# Tuning a nanobody against an Alicyclobacillus DUF5348 protein

The most distinctive residue at this site is a tryptophan, set in a loop among mostly polar and charged neighbours. It belongs to the target, a DUF5348 domain-containing protein from Alicyclobacillus, and the binder is a nanobody. All structures and binding outcomes here are computed, and none has been measured.

Target sequence: MTRRAAKRGTLRYDRQWDRFSVQCGDDSVSLHCGEEIGLRIGRQFVWGRLEVDMAGSWCIIFPGSTDGKSTVLTLRTAGTYDAKIYL

Starting nanobody: EVQLVESGGGLVQPGGSLRLSCAASGRTSSVSNVGWFRQAPGQEREFVALIFLSDGYTDYSDSAKGRFTISRDNAKNTVYLQMNSLKPEDTGVYFCAAKSITGGGKDYWGQGTQVTVSS

A model of the two together, with the target as the first chain:
Amino acid sequence: MTRRAAKRGTLRYDRQWDRFSVQCGDDSVSLHCGEEIGLRIGRQFVWGRLEVDMAGSWCIIFPGSTDGKSTVLTLRTAGTYDAKIYL
Amino acid sequence: EVQLVESGGGLVQPGGSLRLSCAASGRTSSVSNVGWFRQAPGQEREFVALIFLSDGYTDYSDSAKGRFTISRDNAKNTVYLQMNSLKPEDTGVYFCAAKSITGGGKDYWGQGTQVTVSS
């Protein structure tokens, strides 16, 4: 009731719109900084926040769970990632 | 089934200003973001600015930052591009585009409006 279900799709850099987007079935969704995104790592999705760093690189910041330190994954513009987003 | 019509282009001297309009009609409720793009002769179309309709987030190309402002008038289904401190390098055809989140994430494009910056 409190949260919409996440949709799974392919996270990829969209050169036209100059940002990452997720293709979910027939839908294509452009993203911006601050949005929640789940990234498949191994057999599970780990949720973090999409951001752009000082050098202009897109990244996902995953909150720390054991010692409070965040983990940062830099996304590569040529990369393809299995992801989930809330619509 | 989204139609976009640009207007507001013209001839302007360097240092001048123009305000472009992108009027949307049709199934506009499915549109997630609207952007402005431009194309100079012999060059590829390039991103200028965008706005997300749900939360108002905006972003700009490096060449547009500090000079151009994108905005929206919800009542008129219209997105604007205020262009200040225009340079000859800004000359080109300006297109608005809308990304619909339905129907395969299709992009809808206007026919474009000419902007010419020349003394």
């Amino acid at each position: 009731m409190t949260r919409r279900a996440a949709k799974r799709g392919t996270l990829r850099y969209d050169r036209q719109w100059d940002r990452f987007s997720v293709q979910c079935g027939d839908d294509s969704v452009s993203l911006h900084c601050g949005e929640e995104i789940g990234l498949r790592i191994g057999r599970q999705f780990v949720w973090g926040r999409l951001e752009v760093d000082m050098a202009g690189s897109w990244c996902i910041i995953f909150p720390g769970s054991t010692d409070g330190k965040s983990t940062v994954l830099t996304l590569r513009t040529a990369g393809t990632y299995d992801a989930k987003i809330y619509l | 089934e989204v139609q976009l019509v640009e207007s507001g282009g013209g001839l302007v001297q360097p240092g001048g200003s123009l305000r472009l309009s992108c009027a949307a009609s049709g199934r506009t409720s499915s549109v997630s973001n609207v952007g402005w793009f431009r194309q100079a002769p012999g060059q590829e179309r390039e991103f200028v600015a965008l706005i997300f309709l749900s939360d108002g987030y905006t972003d700009y190309s490096d060449s547009a930052k500090g000079r151009f402002t994108i905005s929206r008038d919800n009542a008129k289904n219209t997105v604007y591009l205020q262009m200040n401190s225009l340079k000859p390098e800004d000359t080109g055809v300006y297109f608005c585009a809308a990304k619909s989140i339905t129907g395969g994430g299709k992009d809808y494009w206007g026919q474009g409006t000419q902007v010419t910056v020349s003394s």

Numbering runs sequentially along each chain, not by an antibody scheme. At the start, the target's Trp17 is surrounded by the binder's Phe37, Leu50, Ala97, Lys99 and Asp107. CDR2 covers the target's Arg19 and Ser30 to His32, while the CDR3 backbone hydrogen-bonds to its Asp26. Each variant is built on and compared with the reference, meaning the best design so far.

## 1. Leu50→Phe and Asp55→Glu

This variant is predicted to bind far more weakly than the reference. In CDR2, Leu50 rests against the target's Trp17 and Arg19, and Asp55 hydrogen-bonds to its His32. Both replacements are larger and might disturb that fit, but the variant has no reliable modelled pose to check. The starting design stays the reference.

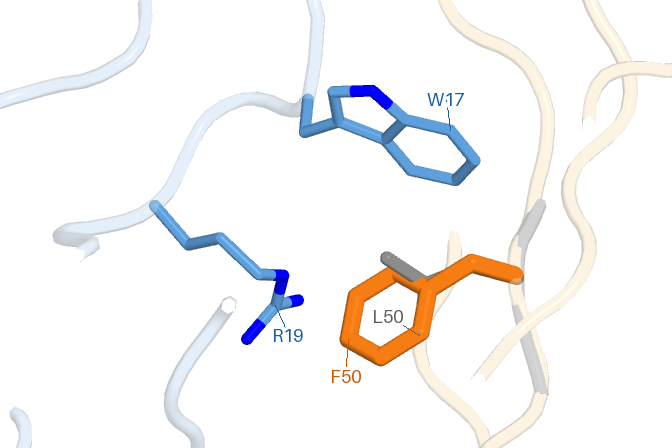
Leu50→Phe laid onto the earlier pose near Trp17 and Arg19, with the old side chain gray, the new one orange and target residues blue. Throughout, dashed lines are the polar contacts of just the one model drawn; some don't hold up in repeat predictions, and the text doesn't count them.

## 2. Asn33→Thr and Gly35→Trp

What Asn33→Thr and Gly35→Trp do to predicted binding is weaken it sharply. Both original CDR1 residues graze the target's Trp17, and Asn33 also brushes Ser30. An indole may not fit where glycine sat, though with two mutations and no dependable pose, that is a guess. Neither is kept.

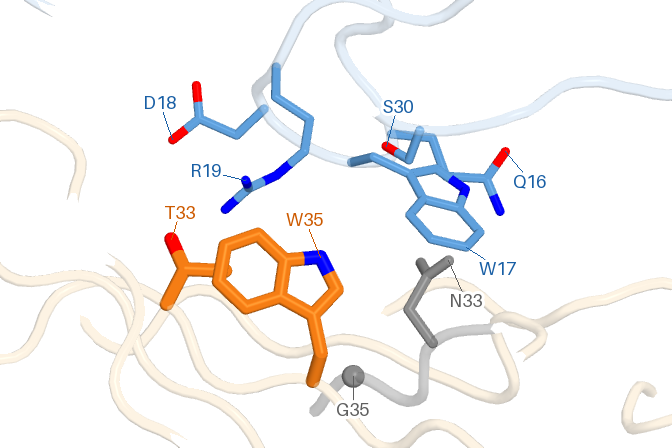
Gly35→Trp and Asn33→Thr beside the target's Gln16 to Arg19 and Ser30.

## 3. Asp107→Tyr

With Asp107→Tyr, the binder is predicted to bind more weakly than the reference. In CDR3, Asp107 hydrogen-bonds to the target's Gln16 and Trp17. Tyrosine leans on both but hydrogen-bonds to Asp14 instead. The binder's Lys99 gains hydrogen bonds to the target's Ser28 and Ser30, while framework Phe37 loses Gln16. The ring seems too bulky to preserve the original arrangement, and it is dropped.

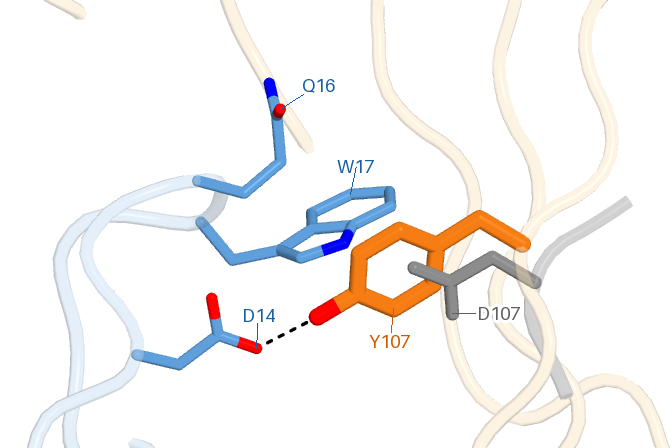
Asp107→Tyr with the target's Asp14, Gln16 and Trp17.

## 4. Ser100→Glu and Ile101→Asn

Carrying Ser100→Glu and Ile101→Asn, the binder is expected to interact far more weakly than the reference. These CDR3 positions only skim the target, Ser100 at Ser28 and Ile101 along Asp27 to Val29. Adding an acid near the target's Asp26 and Asp27 could hurt, as could losing a hydrophobic side chain, but the pose is too uncertain to say. Both are discarded.

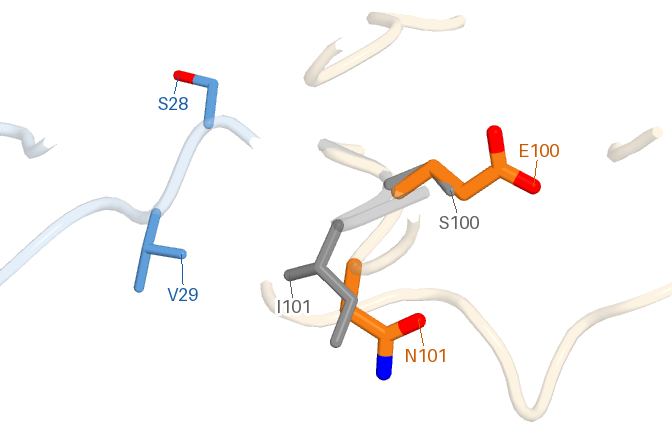
Ile101→Asn and Ser100→Glu laid onto the earlier pose near the target's Ser28 and Val29.

## 5. Asp107→Thr

With Asp107→Thr, predicted binding goes up. Like aspartate, threonine hydrogen-bonds to the target's Gln16 and Trp17 and sits against the indole. The binder's Asn33 now settles against Trp17 too, and Lys99 gains a hydrogen bond and close contact with the target's Ser28.

Tyrosine also removed the charge and brought Lys99 to Ser28, so those changes cannot be the whole explanation. The likelier lesson is that this spot suits a small, neutral side chain that retains the hydrogen bonding. This variant becomes the reference.

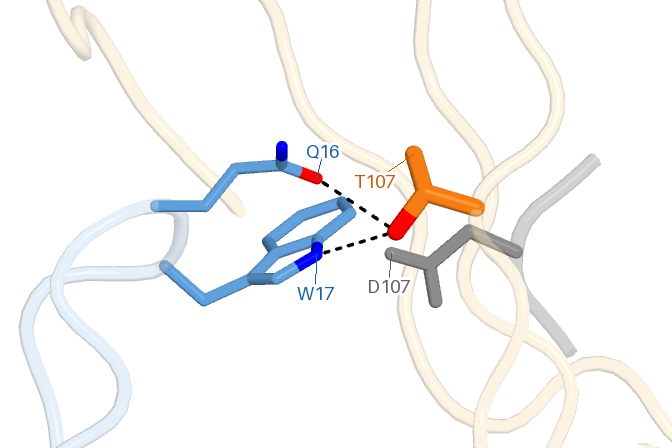
Asp107→Thr next to the target's Gln16 and Trp17.

## 6. Phe52→Ile and Ser100→Phe

What happens to computed binding with Phe52→Ile and Ser100→Phe is that it goes down. In CDR2, Phe52 spans the target's Arg19, Ser30, Leu31 and His32, whereas isoleucine reaches only His32. Position 100 still just grazes the target's Ser28, and the binder's Lys99 fits less closely there. Lost coverage at 52 is the likely cause, though this pair cannot isolate it. The reference stands.

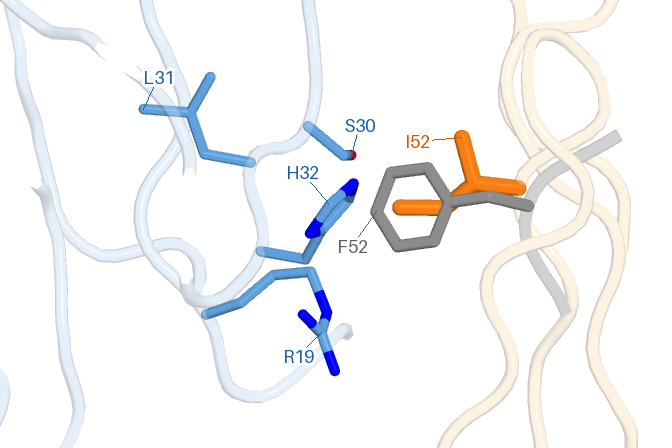
Phe52→Ile facing the target's Arg19, Ser30, Leu31 and His32.

## 7. Gly105→Asn

The Gly105→Asn variant is predicted to show weaker binding than the reference. This CDR3 glycine lies lightly against the target's Asp26 and Ser28. Asparagine brushes Asp14, Gln23 and Ser28 without forming a firm contact, and the binder's Asn33 slips off Trp17. The loop may need glycine's small size or backbone freedom, so Gly105 stays.

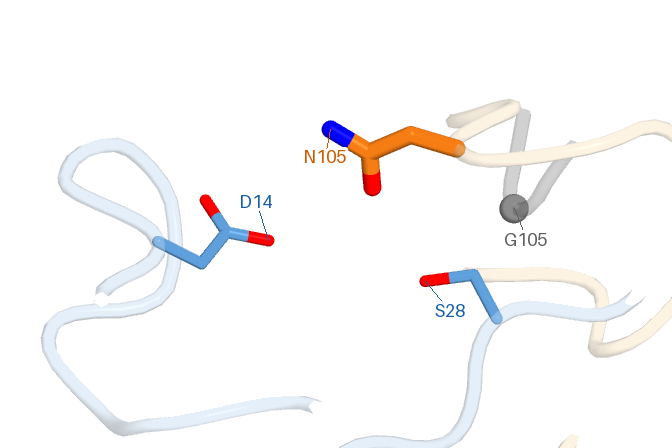
Gly105→Asn near the target's Asp14 and Ser28.

## 8. Phe52→His and Tyr57→Ser

Together, Phe52→His and Tyr57→Ser weaken predicted binding greatly. Both original CDR2 rings lie against the target's His32. Making one more polar and removing the other plausibly strips away that cover, but no trustworthy pose emerges to confirm it. Neither mutation is retained.

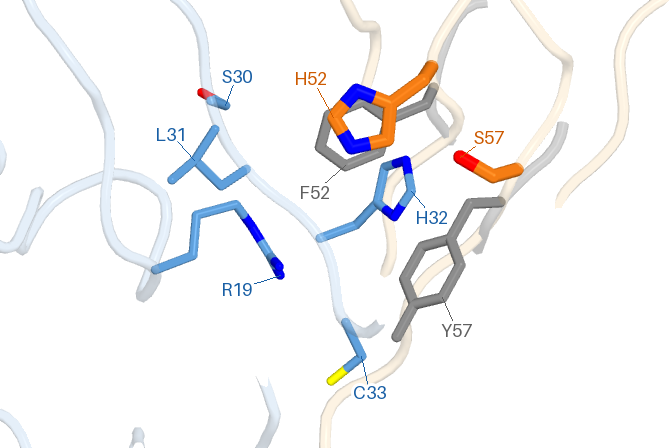
Phe52→His and Tyr57→Ser with the target's Arg19 and Ser30 to Cys33.

## 9. Asn33→Glu and Gly103→Asn

With Asn33→Glu and Gly103→Asn, the binder is predicted to bind more strongly than the reference. In CDR1, Glu33 does what Asn33 did, touching the target's Trp17 and hydrogen-bonding to Ser30. In CDR3, position 103 remains at the fringe of the target's Asp26, and Lys99 loses some contact with Ser28. The contacts do not explain the gain, and neither mutation can be credited alone. Both enter the reference.

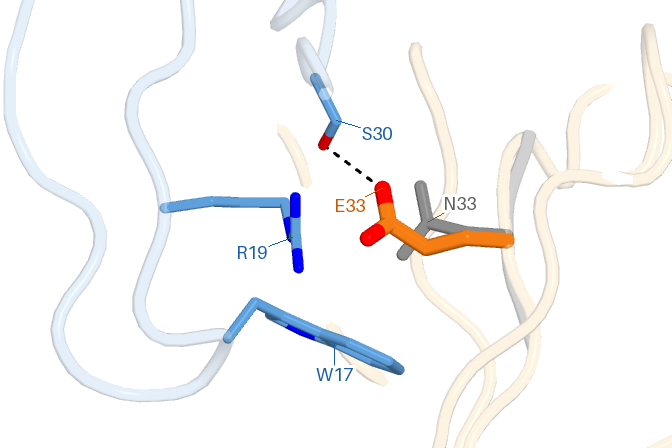
Asn33→Glu among the target's Trp17, Arg19 and Ser30.

## 10. Val34→Ile and Ser54→Arg

Carrying Val34→Ile and Ser54→Arg, the binder forms a stronger predicted interaction than the reference. Position 34 in CDR1 hardly meets the target's Trp17 either way. In CDR2, Ser54 has no lasting contact, but arginine forms a salt bridge with the target's Glu35, hydrogen-bonds to the Ser30 backbone and lies against Leu87.

A long, positive side chain suits that mix of acid, backbone and hydrocarbon, and may offset the binder's Asp55 now sitting near Glu35. Arginine is the likelier contributor, although it is not tested alone. Both mutations are carried forward.

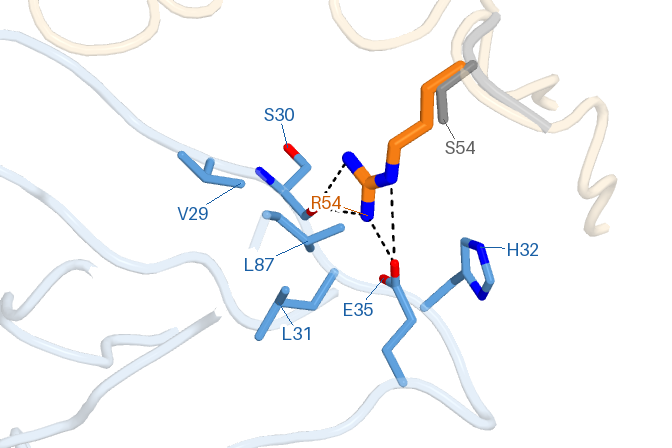
Ser54→Arg with the target's Val29 to His32, Glu35 and Leu87.

## 11. Ser32→Asn and Arg54→Phe

With Ser32→Asn and Arg54→Phe, predicted binding goes down. In CDR1, Asn32 turns a glancing contact with the target's Ser30 into a close one with a backbone hydrogen bond, and the binder's Glu33 gains a salt bridge to Arg19. However, Phe54 keeps none of arginine's contacts, and Lys99 loses its hydrogen bond to the target's Ser28. Those losses apparently outweigh both the gains and the relief of the repulsion at Asp55. The reference is unchanged.

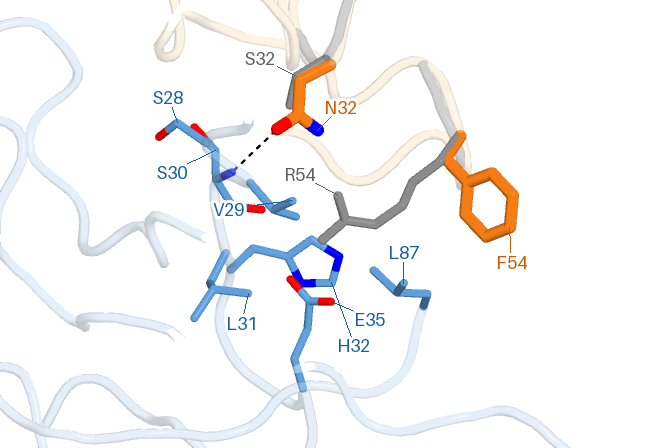
Arg54→Phe and Ser32→Asn with the target's Ser28 to His32, Glu35 and Leu87.

## 12. Ala97→Tyr

What happens to computed binding with Ala97→Tyr is that it falls steeply. Ala97, at the base of CDR3, touches the target's Trp17. Tyrosine does too, but the binder's Leu50 and Glu33 both lose that residue, and Glu33 trades its Ser30 hydrogen bond for a salt bridge to Arg19. The binder's Ile101 picks up Val29, evidently too little to compensate. The large ring seems to crowd the space that receives Trp17, so alanine stays.

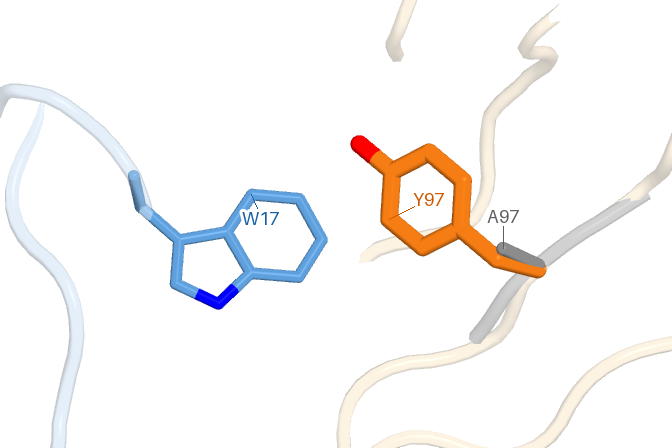
Ala97→Tyr beside the target's Trp17, with the old binder laid onto the new pose.

## 13. Phe52→Val

The Phe52→Val variant is expected to bind far more weakly than the reference. Valine retains the target's His32 but cannot reach Arg19, Ser30 or Leu31. The binder's Asp55 also loosens against His32, and Lys99 loses its hydrogen bond to Ser28. This single mutation isolates position 52 and supports the idea that a short, branched side chain covers too little. Phe52 is kept.

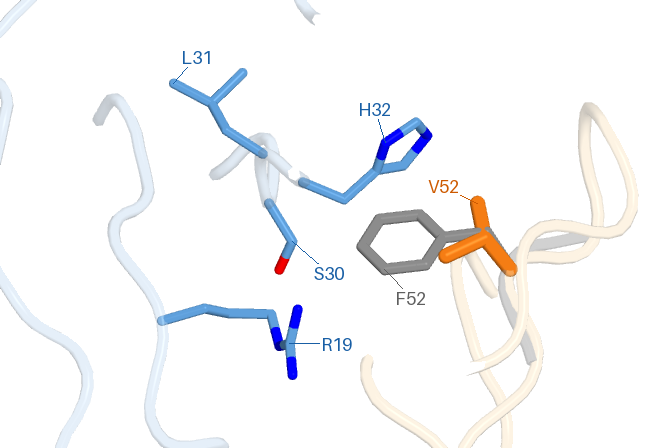
Phe52→Val facing the target's Arg19, Ser30, Leu31 and His32.

## 14. Tyr57→Arg and Asn103→Ser

The pair Tyr57→Arg and Asn103→Ser weakens predicted binding considerably. Locally things look fine: Arg57 stays against the target's His32 and adds a hydrogen bond, Ser103 bonds backbone to backbone with Asp26, and Thr107 gains contact with Gln16. But the binder's Arg54 loses its bonds to Glu35 and Ser30, and Phe52 loses Leu31. A second arginine may unsettle CDR2, though Ser103 could share the blame. Both are dropped.

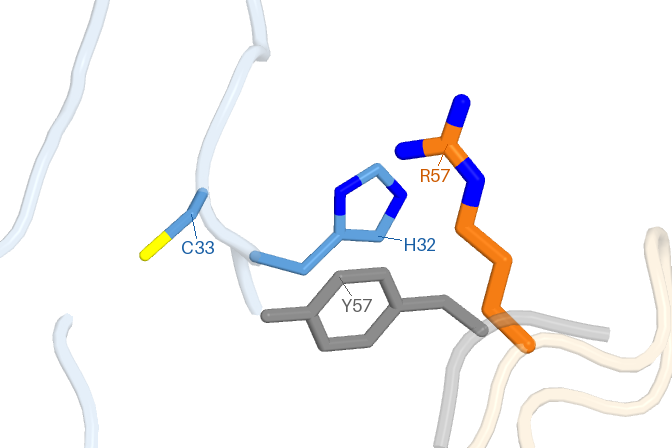
Tyr57→Arg next to the target's His32 and Cys33.

## 15. Leu50→Phe and Lys99→Glu

With Leu50→Phe and Lys99→Glu, the binder is expected to bind far more weakly than the reference. In CDR3, Lys99 forms a salt bridge with the target's Asp14 and hydrogen-bonds to Ser28 and Ser30. Glutamate puts like charge beside Asp14 and loses Ser28. Phe50 keeps the target's Arg19 but loses Trp17.

Elsewhere, the binder's Glu33 replaces Asp59 as the salt-bridge partner of Arg19, and Arg54 leaves Leu87. Charge reversal is the obvious suspect, but Phe50 also appears in the poor first variant. Neither is kept.

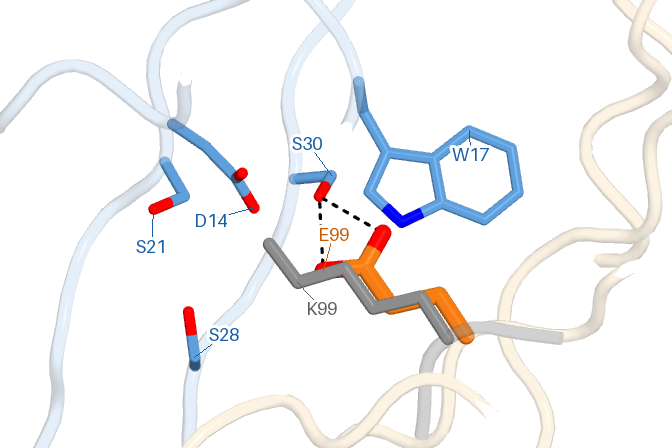
Lys99→Glu among the target's Asp14, Trp17, Ser21, Ser28 and Ser30.

## 16. Phe52→Met and Gly104→Ser

Carrying Phe52→Met and Gly104→Ser, the binder forms a weaker predicted interaction than the reference. Methionine reaches the same target residues as phenylalanine. In CDR3, Ser104 keeps the backbone bond to the target's Asp26 and adds a hydrogen bond to Gln23. Meanwhile, the binder's Asp55 loosens against His32 and Lys99 loses its bond to Ser28. A flexible chain may fit less well than a flat ring, or the loop may prefer glycine. The pair is not adopted.

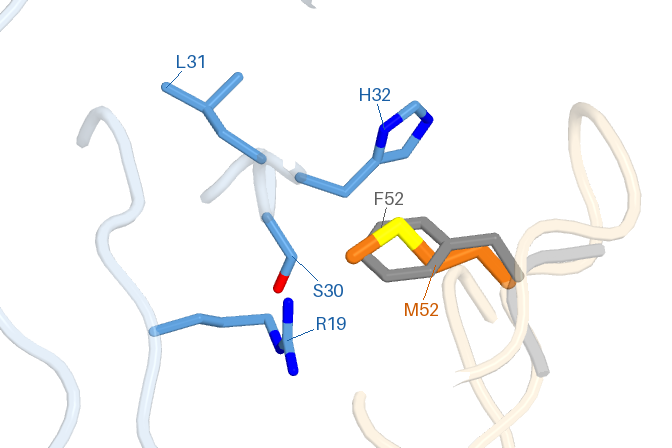
Phe52→Met facing the target's Arg19, Ser30, Leu31 and His32.

## What this target wants

The best design is variant 10, which carries Asn33→Glu, Val34→Ile, Ser54→Arg, Gly103→Asn and Asp107→Thr. It is predicted to bind far better than the start, with a confidently modelled interface.

Final nanobody: EVQLVESGGGLVQPGGSLRLSCAASGRTSSVSEIGWFRQAPGQEREFVALIFLRDGYTDYSDSAKGRFTISRDNAKNTVYLQMNSLKPEDTGVYFCAAKSITNGGKTYWGQGTQVTVSS

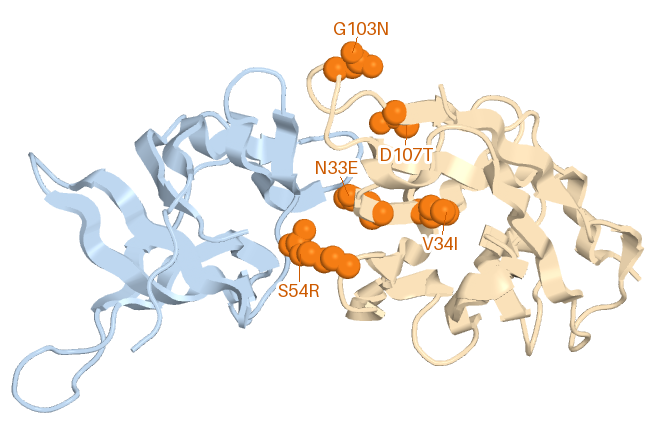
The whole final complex, with the target pale blue, the binder pale orange and side chains that differ from the start as orange spheres.

The predictions favor a snug pocket for the target's Trp17, lined by the binder's Glu33, Phe37, Leu50, Ala97, Lys99 and Thr107. Position 97 does best small, and 107 small, neutral and able to hydrogen-bond. Across the target's Arg19 and Ser30 to His32, they favor a broad hydrophobic ring at binder position 52, with Tyr57 alongside.

Around these, the favored design matches charges: the binder's Lys99 with the target's Asp14, Asp59 with Arg19, and Arg54 with Glu35. It also keeps glycines at 104 and 105, in the loop beside the target's Asp26.

The predictions argue against bulky rings crowding Trp17, short side chains at 52 and an acid facing Asp14. They also warn against adding a hydrogen bond or salt bridge at the expense of contacts already in place.